# An antibody Fv against a viral glutaredoxin domain protein

The target is a glutaredoxin domain-containing protein from a viral metagenome: MEIPNPAPNEITVYSKSGCINCSKVKKLLKEKHFKFTIVDCDDFILEDKEYFLNFMKIKAGFLCKTFPMVFEDNLFIGGYEETIKYLDKILEFDETF

The starting antibody Fv: VH: EVQLVQSGAEVKKPGDSLKISCKGSGYSFSNAFIGWVRQKPGKGLEWMGIILAGRDSIRYSPSSLGQVSISVDKSISTAYLQWSSLKASDTAMYYCARFDIPPPLQGGDTMRSYWGQGTLVTVSS VL: QSVLTQPPSVSAAPGQKVTISCSGSNSNIGGHRVSWYQQLPETAPKLLIYENNKRQSGIPDRFSGSKSGTSATLGITGLQTGDEADYYCGTRDNSLSARVFGTGTKVTVL

Computed backbone of the complex, before any changes:
Amino acid sequence: MEIPNPAPNEITVYSKSGCINCSKVKKLLKEKHFKFTIVDCDDFILEDKEYFLNFMKIKAGFLCKTFPMVFEDNLFIGGYEETIKYLDKILEFDETF
Amino acid sequence: EVQLVQSGAEVKKPGDSLKISCKGSGYSFSNAFIGWVRQKPGKGLEWMGIILAGRDSIRYSPSSLGQVSISVDKSISTAYLQWSSLKASDTAMYYCARFDIPPPLQGGDTMRSYWGQGTLVTVSS
Amino acid sequence: QSVLTQPPSVSAAPGQKVTISCSGSNSNIGGHRVSWYQQLPETAPKLLIYENNKRQSGIPDRFSGSKSGTSATLGITGLQTGDEADYYCGTRDNSLSARVFGTGTKVTVL
């Protein structure tokens, strides 16, 4: 089963069932009008968890076991708290520099 | 090492079109701000506009709005500044700048910025 | 003329401190974060300070920034001959819906 890469030019949320922070980040992105894609990881984890975690390690640059796993394009942002911080910087982009 | 390389100097006449470029090495533009700054001879710095490259979100200064176009080609990590009809008052040094927003897990609060070497545009009859 | 006003020049002896003011309004400095830029002679500008008081990577701690009300200040301690440059403040302005640079300040080391 092939795991999708992060979507180009938008935010990708790797999500699983029963993940409160996954629901929170989806709600946040929707409320802030960000374009995003959801990858449901339940089946990937069930099929081969070690393979899934290694895929994410390659994409994120380190071993990450905590959901959600959020990317913009190919850049790993992190989980829910990191996504809040990152979006605040994006929404204030005239303030960043 | 990230490097921004701008296209070479231009000598043009009023009414000419022009597109100058700013090519970055290496990375995807998806979380970078790319800005264009001009400096007329003997004058200070002036923002022309800023683009959030990953989302094609652009903000122009009032003096640039409707006068020039900012764009990016992410496939070749290149930003552009383009005029359809140059004026003598467009004579200036044009700098591009890249400002990277580090993700919280990959650089924390430290921002990095990079500037191109400048492109001198001379518009005279 | 810019909505952000800086003194045209400041000067001091090597090793001393200079401060550069940037005066604005509620439309800009009063509601937005301030950046500072250095432009050495015949070179591209370089970001020194962003978000009022944060130094960019590689900038020594003898450069500092602060903001109070509608004014911002860049401080340079331990002044060196290599600090001779033009310095610009920058911020967003609500009326212009854009970022603006200040009028610029030439620092001279005596």

The site includes a helical stretch from Glu82 to Thr96, the terminal Phe97, strand residues such as Ile11, Glu72 and Phe76, and the segment from Lys32 to Lys35. Binder residues carry H: for the heavy chain or L: for the light, numbered sequentially along each; target residues have no prefix. All structures and binding outcomes here are computed, and none comes from an assay.

## Step 1: H:p.Asp109Leu

H:Asp109 lies in CDR-H3. The starting design has no reliable pose, so its contacts are unknown. With leucine introduced, the predicted verdict for binding is a large improvement, and this becomes the working design. H:Leu109 rests against Tyr86 and Lys89. An aromatic ring and a lysine's aliphatic stem probably suit a hydrocarbon better than a carboxylate, which is costly to strip of water.

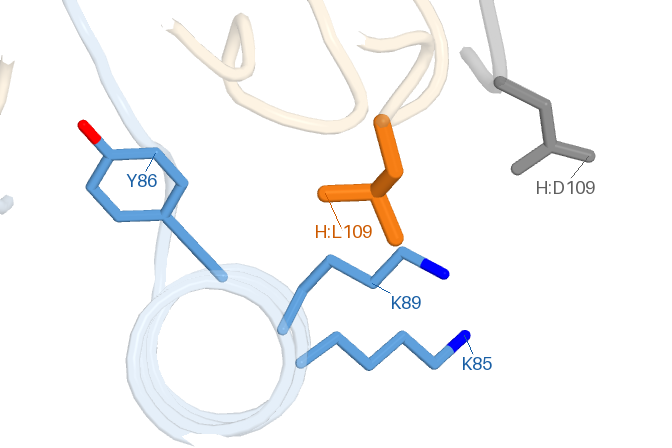
H:p.Asp109Leu near Lys85, Tyr86 and Lys89, with the old binder laid onto the new pose, the old side chain gray, the new orange and target residues blue. Throughout, dashed lines are the polar contacts of just the one model drawn; the text follows the consensus of the predictions, so the two can differ.

## Step 2: H:p.Ser28Asp

In CDR-H1, H:Ser28 touches and hydrogen-bonds to Asp73. The binder with aspartate here is expected to bind far less avidly than the working design. No dependable pose emerges, plausibly because a hydroxyl donor has given way to a negative charge facing another.

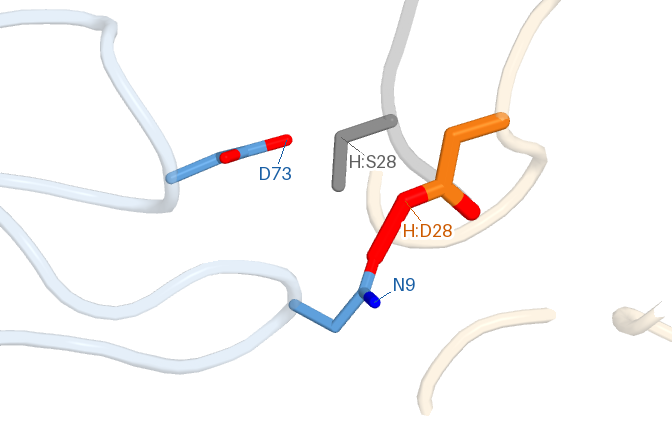
H:p.Ser28Asp beside Asn9 and Asp73.

## Step 3: L:p.Arg92Trp

L:Arg92, in CDR-L3, lies against Thr96 and Phe97 and hydrogen-bonds to the Phe97 backbone. The tryptophan variant is predicted to be a much weaker binder, and its placement becomes uncertain. A rigid, neutral indole probably cannot replace a flexible cation at the target's acidic end.

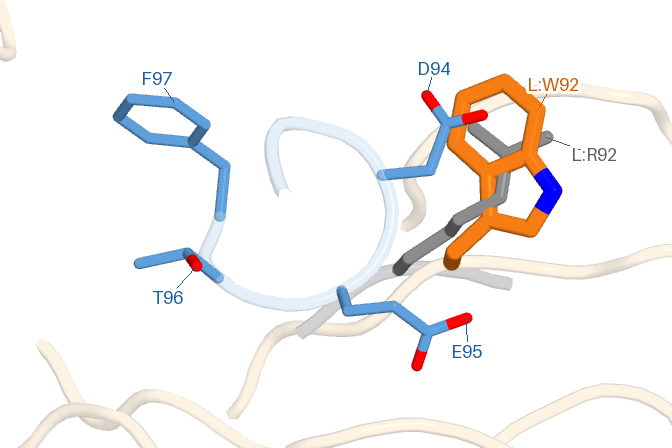
L:p.Arg92Trp with Asp94, Glu95, Thr96 and Phe97.

## Step 4: H:p.Pro102Gln

H:Pro102 in CDR-H3 only grazes Tyr86. If glutamine replaces it, the computed verdict is severe impairment, with no trustworthy pose. So slight a contact hardly explains this; I suspect the proline holds the loop in shape for its neighbours.

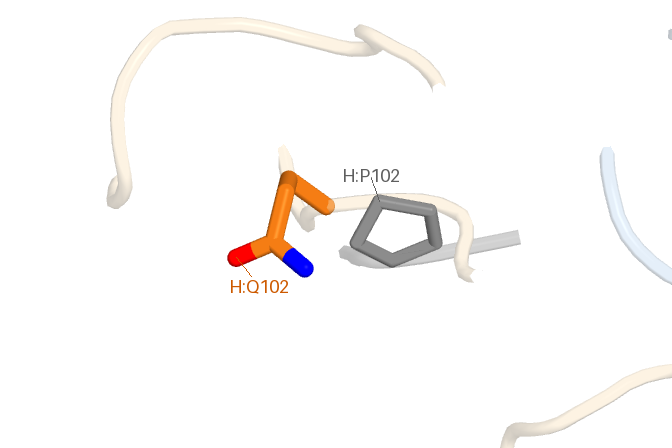
H:p.Pro102Gln, with no target residue close enough to draw.

## Step 5: L:p.Arg92Asn

This step returns to L:Arg92 and its hold on Thr96 and Phe97. With asparagine, the binder is expected to bind far less avidly. L:Asn92 hydrogen-bonds to the Glu95 backbone instead, L:Arg33 picks up Glu92 and Thr96, and H:Gln106 leaves Leu75. Since a large aromatic and a small amide both fare badly, arginine's reach and charge seem to matter.

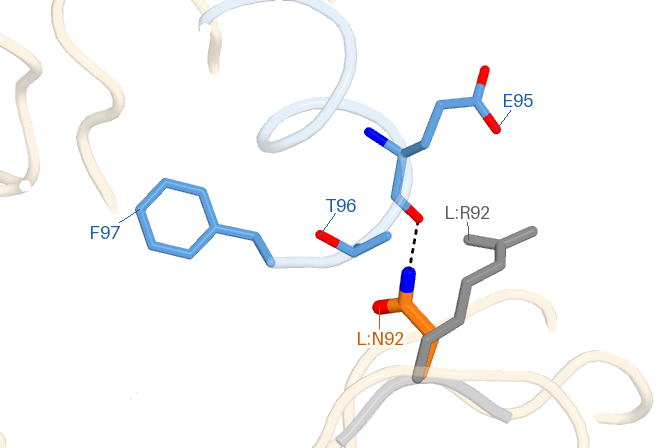
L:p.Arg92Asn with Glu95, Thr96 and Phe97.

## Step 6: H:p.Arg59Glu

H:Arg59 in CDR-H2 forms a salt bridge with Asp94, bonds to its backbone and touches Phe97. The glutamate variant is modelled as about equally effective, so the working design stands. H:Glu59 makes no lasting contact, and L:Arg92 loses its bond to Phe97. Compensation may explain the tolerance: L:Arg99 reaches the Asp94 backbone, H:Leu52 meets Ile90 and H:Met111 meets Phe97.

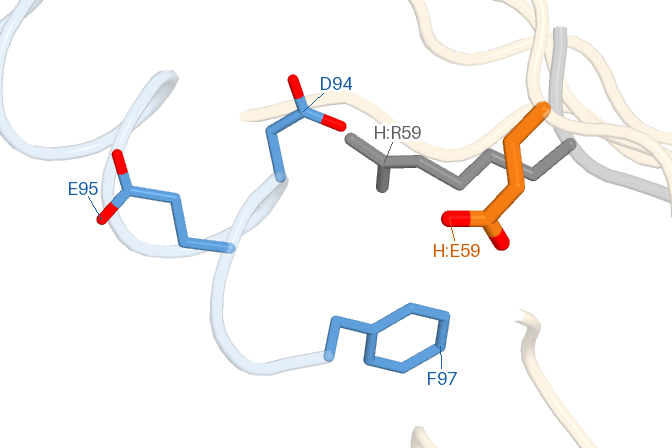
H:p.Arg59Glu near Asp94, Glu95 and Phe97.

## Step 7: H:p.Asp56Tyr

H:Asp56, also in CDR-H2, has no persistent target contact at this stage. Introducing tyrosine brings a large predicted impairment and leaves the pose unresolved. The contacts offer no explanation, though the aspartate may support the loop's turn or complement nearby Lys35.

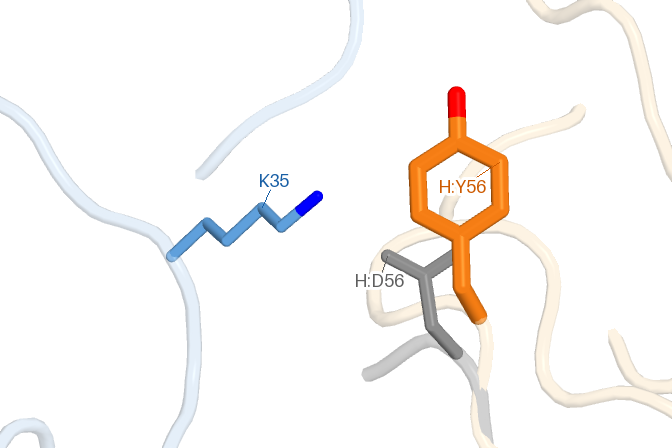
H:p.Asp56Tyr near Lys35, with the variant laid onto the earlier design's pose.

## Step 8: H:p.Phe33Leu

H:Phe33 in CDR-H1 nestles among Ile90, Phe93, Asp94 and Phe97. The leucine version is expected to bind less avidly than the working design. The pose shifts: H:Leu33 touches Phe93 and Thr96, while H:Ser30 loses Glu72 and H:Asn31 loses Phe34 and Ile90. Leucine is hydrophobic, but apparently lacks the broad face needed to span this patch.

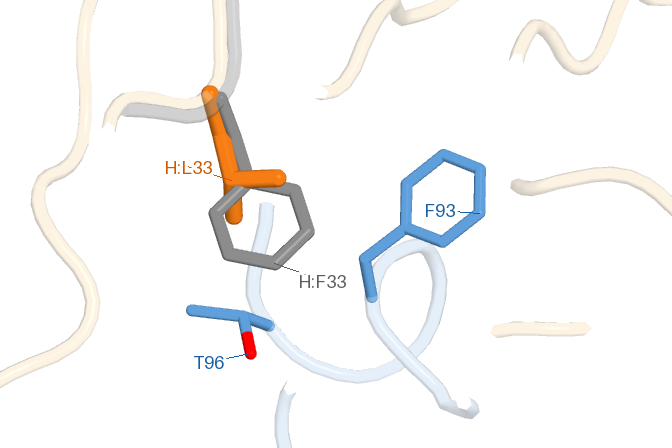
H:p.Phe33Leu with Phe93 and Thr96, the old binder laid onto the new pose.

## Step 9: H:p.Asn31Leu

Nearby, H:Asn31 contacts Phe34, Glu72 and Ile90 and hydrogen-bonds to Glu72. The leucine variant is a stronger binder by prediction and becomes the working design. H:Leu31 settles against Ile11, Phe34, Glu72 and Tyr86, a largely nonpolar recess that probably prefers it to an amide. H:Ser28 now bonds to Glu72, and the backbones of H:Gly54 and H:Ile101 bond to Lys35 and Tyr86 respectively.

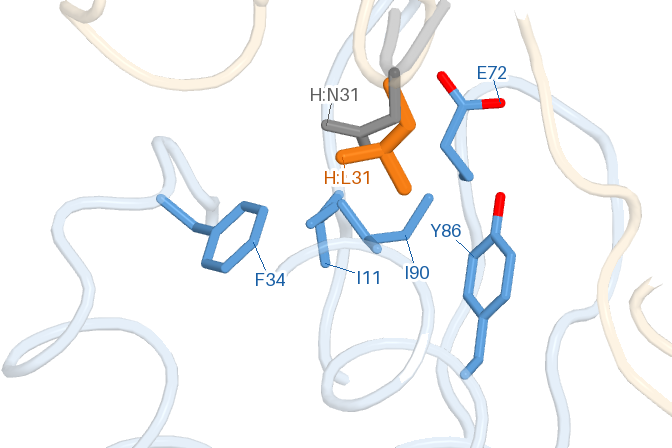
H:p.Asn31Leu among Ile11, Phe34, Glu72, Tyr86 and Ile90.

## Step 10: H:p.Ile50Val

H:Ile50 in CDR-H2 leans on Phe97. If valine is introduced, the computed verdict is improvement, and the mutation is carried forward. H:Val50 keeps that contact, while L:Arg99 stops packing against Thr96. The gain is not evident from the contacts; perhaps the shorter side chain gives the Phe97 ring more room.

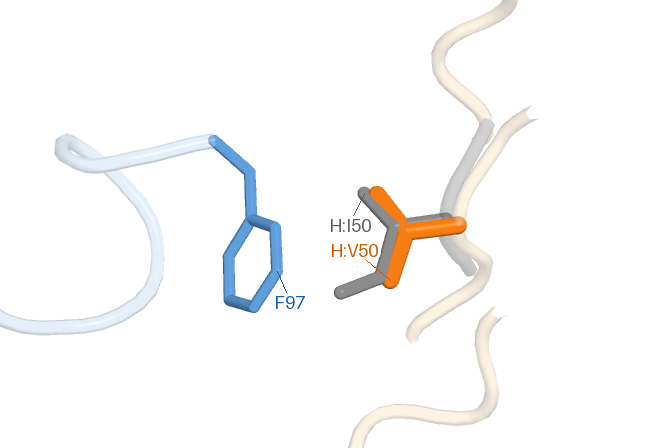
H:p.Ile50Val against Phe97.

## Step 11: H:p.Gly54Ala

H:Gly54 in CDR-H2 makes a main-chain hydrogen bond with the Lys35 backbone. With alanine, the binder is expected to bind more avidly, so this too joins the working design. The bond survives and H:Arg59 gains packing on Asp94, although H:Phe29 loses Asn9 and H:Arg55 loses His33. Alanine may restrict the loop to a shape already suited to this backbone pairing.

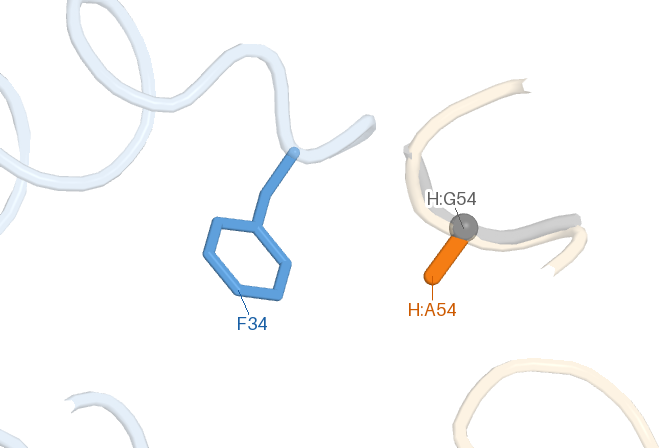
H:p.Gly54Ala beside Phe34.

## Step 12: H:p.Leu105Pro

H:Leu105 in CDR-H3 covers Phe62, Phe76 and Glu82. The proline variant is predicted to be about as effective and is not adopted. H:Pro105 just brushes Phe76 and Ile77, and H:Gln106 loses its bond to the Phe76 backbone. Either these contacts contribute little, or a stiffer loop offsets their loss.

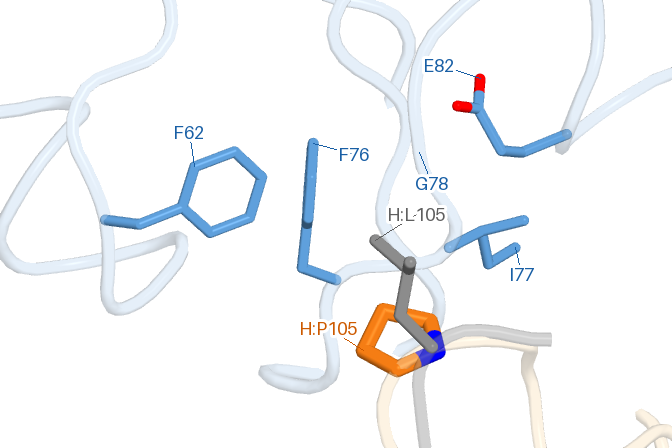
H:p.Leu105Pro near Phe62, Phe76, Ile77, Gly78 and Glu82.

## Step 13: H:p.Pro104Val

The adjacent H:Pro104 sits against Glu82 and Tyr86. With valine introduced, the modelled verdict is essentially no change, and the proline stays. H:Val104 has no consistent target contact, which again suggests that this part of the loop is forgiving.

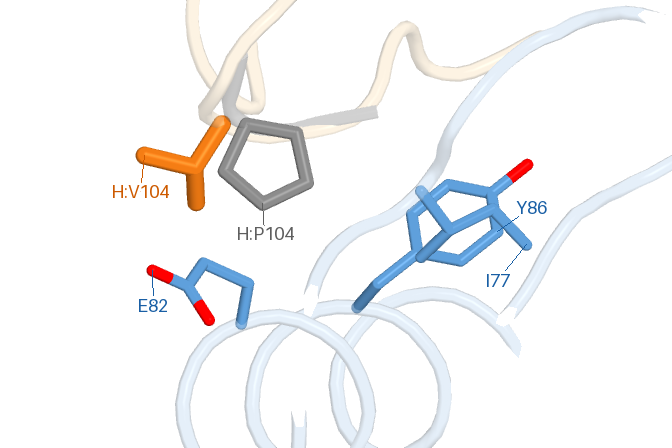
H:p.Pro104Val near Ile77, Glu82 and Tyr86.

## Step 14: H:p.Phe99Ala

At the base of CDR-H3, H:Phe99 meets Phe93. The binder with alanine is expected to bind far less avidly. H:Ala99 touches Phe97 instead, H:Phe33 exchanges Asp94 and Phe97 for Glu95, and H:Arg55 loses its salt bridge to Asp94. Removing the ring seems to open a cavity that the target's tail slips into, disturbing the surrounding contacts.

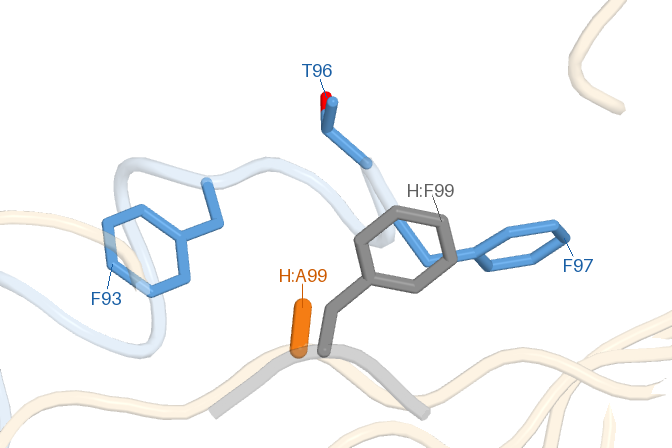
H:p.Phe99Ala with Phe93, Thr96 and Phe97.

## Step 15: H:p.Phe33Arg

H:Phe33 still spans Ile90, Phe93, Asp94 and Phe97. The arginine variant is computed to be a much weaker binder. H:Arg33 bonds to the Ile90 backbone and forms a salt bridge with Asp94, but gives up both aromatic partners, while H:Arg55 and H:Arg59 lose interactions with Asp94. Taken with the leucine result, this suggests that aromatic packing matters more here than a new ion pair.

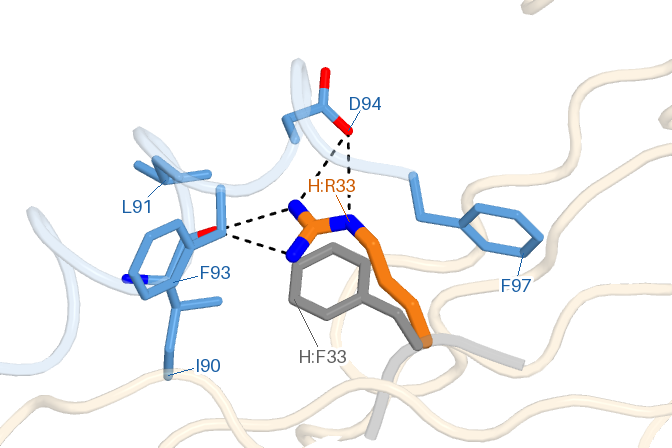
H:p.Phe33Arg among Ile90, Leu91, Phe93, Asp94 and Phe97.

## Step 16: L:p.Arg99Val

L:Arg99 in CDR-L3 hydrogen-bonds to the side chain and backbone of Thr96 and touches Phe97. If valine is introduced, predicted binding is about unchanged, and the working design is kept. L:Val99 retains only the Phe97 contact, and H:Gln106 loses its bond to Phe76. The Thr96 bonds may be worth little more than the bonds to water they replace.

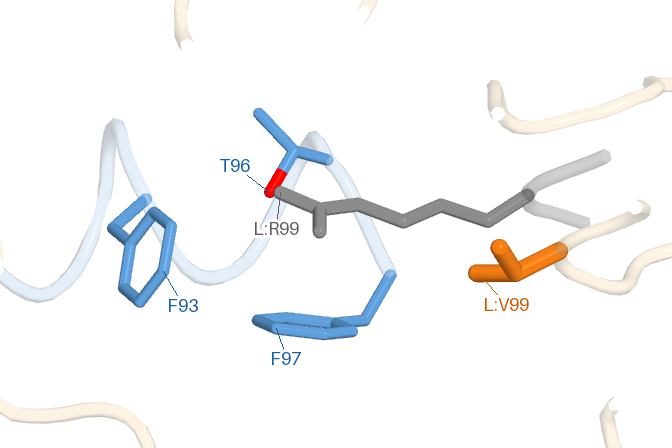
L:p.Arg99Val near Phe93, Thr96 and Phe97.

## Step 17: H:p.Leu31Asn

H:Leu31 lies against Ile11, Phe34, Glu72 and Tyr86, and this mutation restores the starting residue. The resulting binder is expected to bind less avidly, so leucine stays. H:Asn31 touches Glu72 and Ile90 and hydrogen-bonds to Tyr86, while H:Ile101 loses both its packing and its backbone bond to that tyrosine. The apparent preference for a nonpolar side chain thus persists alongside the CDR-H2 mutations.

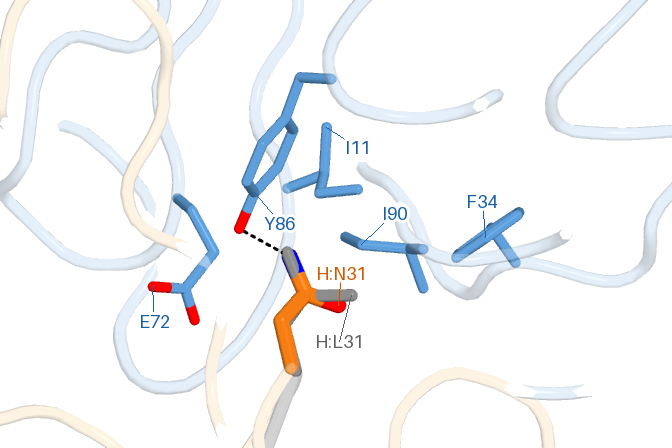
H:p.Leu31Asn among Ile11, Phe34, Glu72, Tyr86 and Ile90.

## The final design

The best design overall is H:p.Asn31Leu + H:p.Ile50Val + H:p.Gly54Ala + H:p.Asp109Leu. It has a confidently modelled interface and is predicted to bind far better than the start.

Its sequence: VH: EVQLVQSGAEVKKPGDSLKISCKGSGYSFSLAFIGWVRQKPGKGLEWMGVILAARDSIRYSPSSLGQVSISVDKSISTAYLQWSSLKASDTAMYYCARFDIPPPLQGGLTMRSYWGQGTLVTVSS VL: QSVLTQPPSVSAAPGQKVTISCSGSNSNIGGHRVSWYQQLPETAPKLLIYENNKRQSGIPDRFSGSKSGTSATLGITGLQTGDEADYYCGTRDNSLSARVFGTGTKVTVL

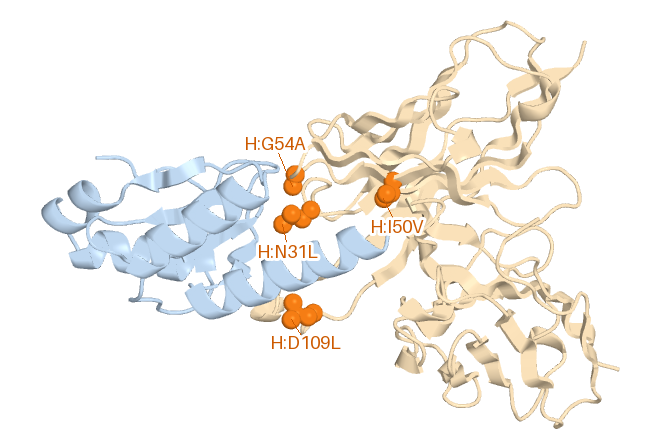
The whole final complex, with the target pale blue, the binder pale orange and side chains that differ from the start as orange spheres.

## What this target wants

The predictions favor hydrophobic coverage of the face running through Tyr86, Ile90, Phe93 and Phe97. That means aromatic rings at H:33 and H:99, leucine at H:109 against Tyr86, and leucine at H:31 in the recess by Ile11 and Phe34. Valine is preferred to isoleucine at H:50, against Phe97, and alanine to glycine at H:54, where the backbone pairs with Lys35.

Around this core, they favor a small hydrogen-bond donor at H:28, near Glu72 and Asp73, and arginine at L:92 for the terminal Phe97. H:Pro102 is worth keeping, probably for loop shape, as is H:Asp56, which forms a salt bridge with Lys35 in the final model. H:59, H:104, H:105 and L:99 each tolerate the one substitution tried, so a visible contact need not be an essential one.

The changes to avoid, on these predictions, are an acid facing Asp73, a bulky ring at H:56 or L:92, a short amide at L:92 or H:31, and removal of either central phenylalanine, even in exchange for a salt bridge.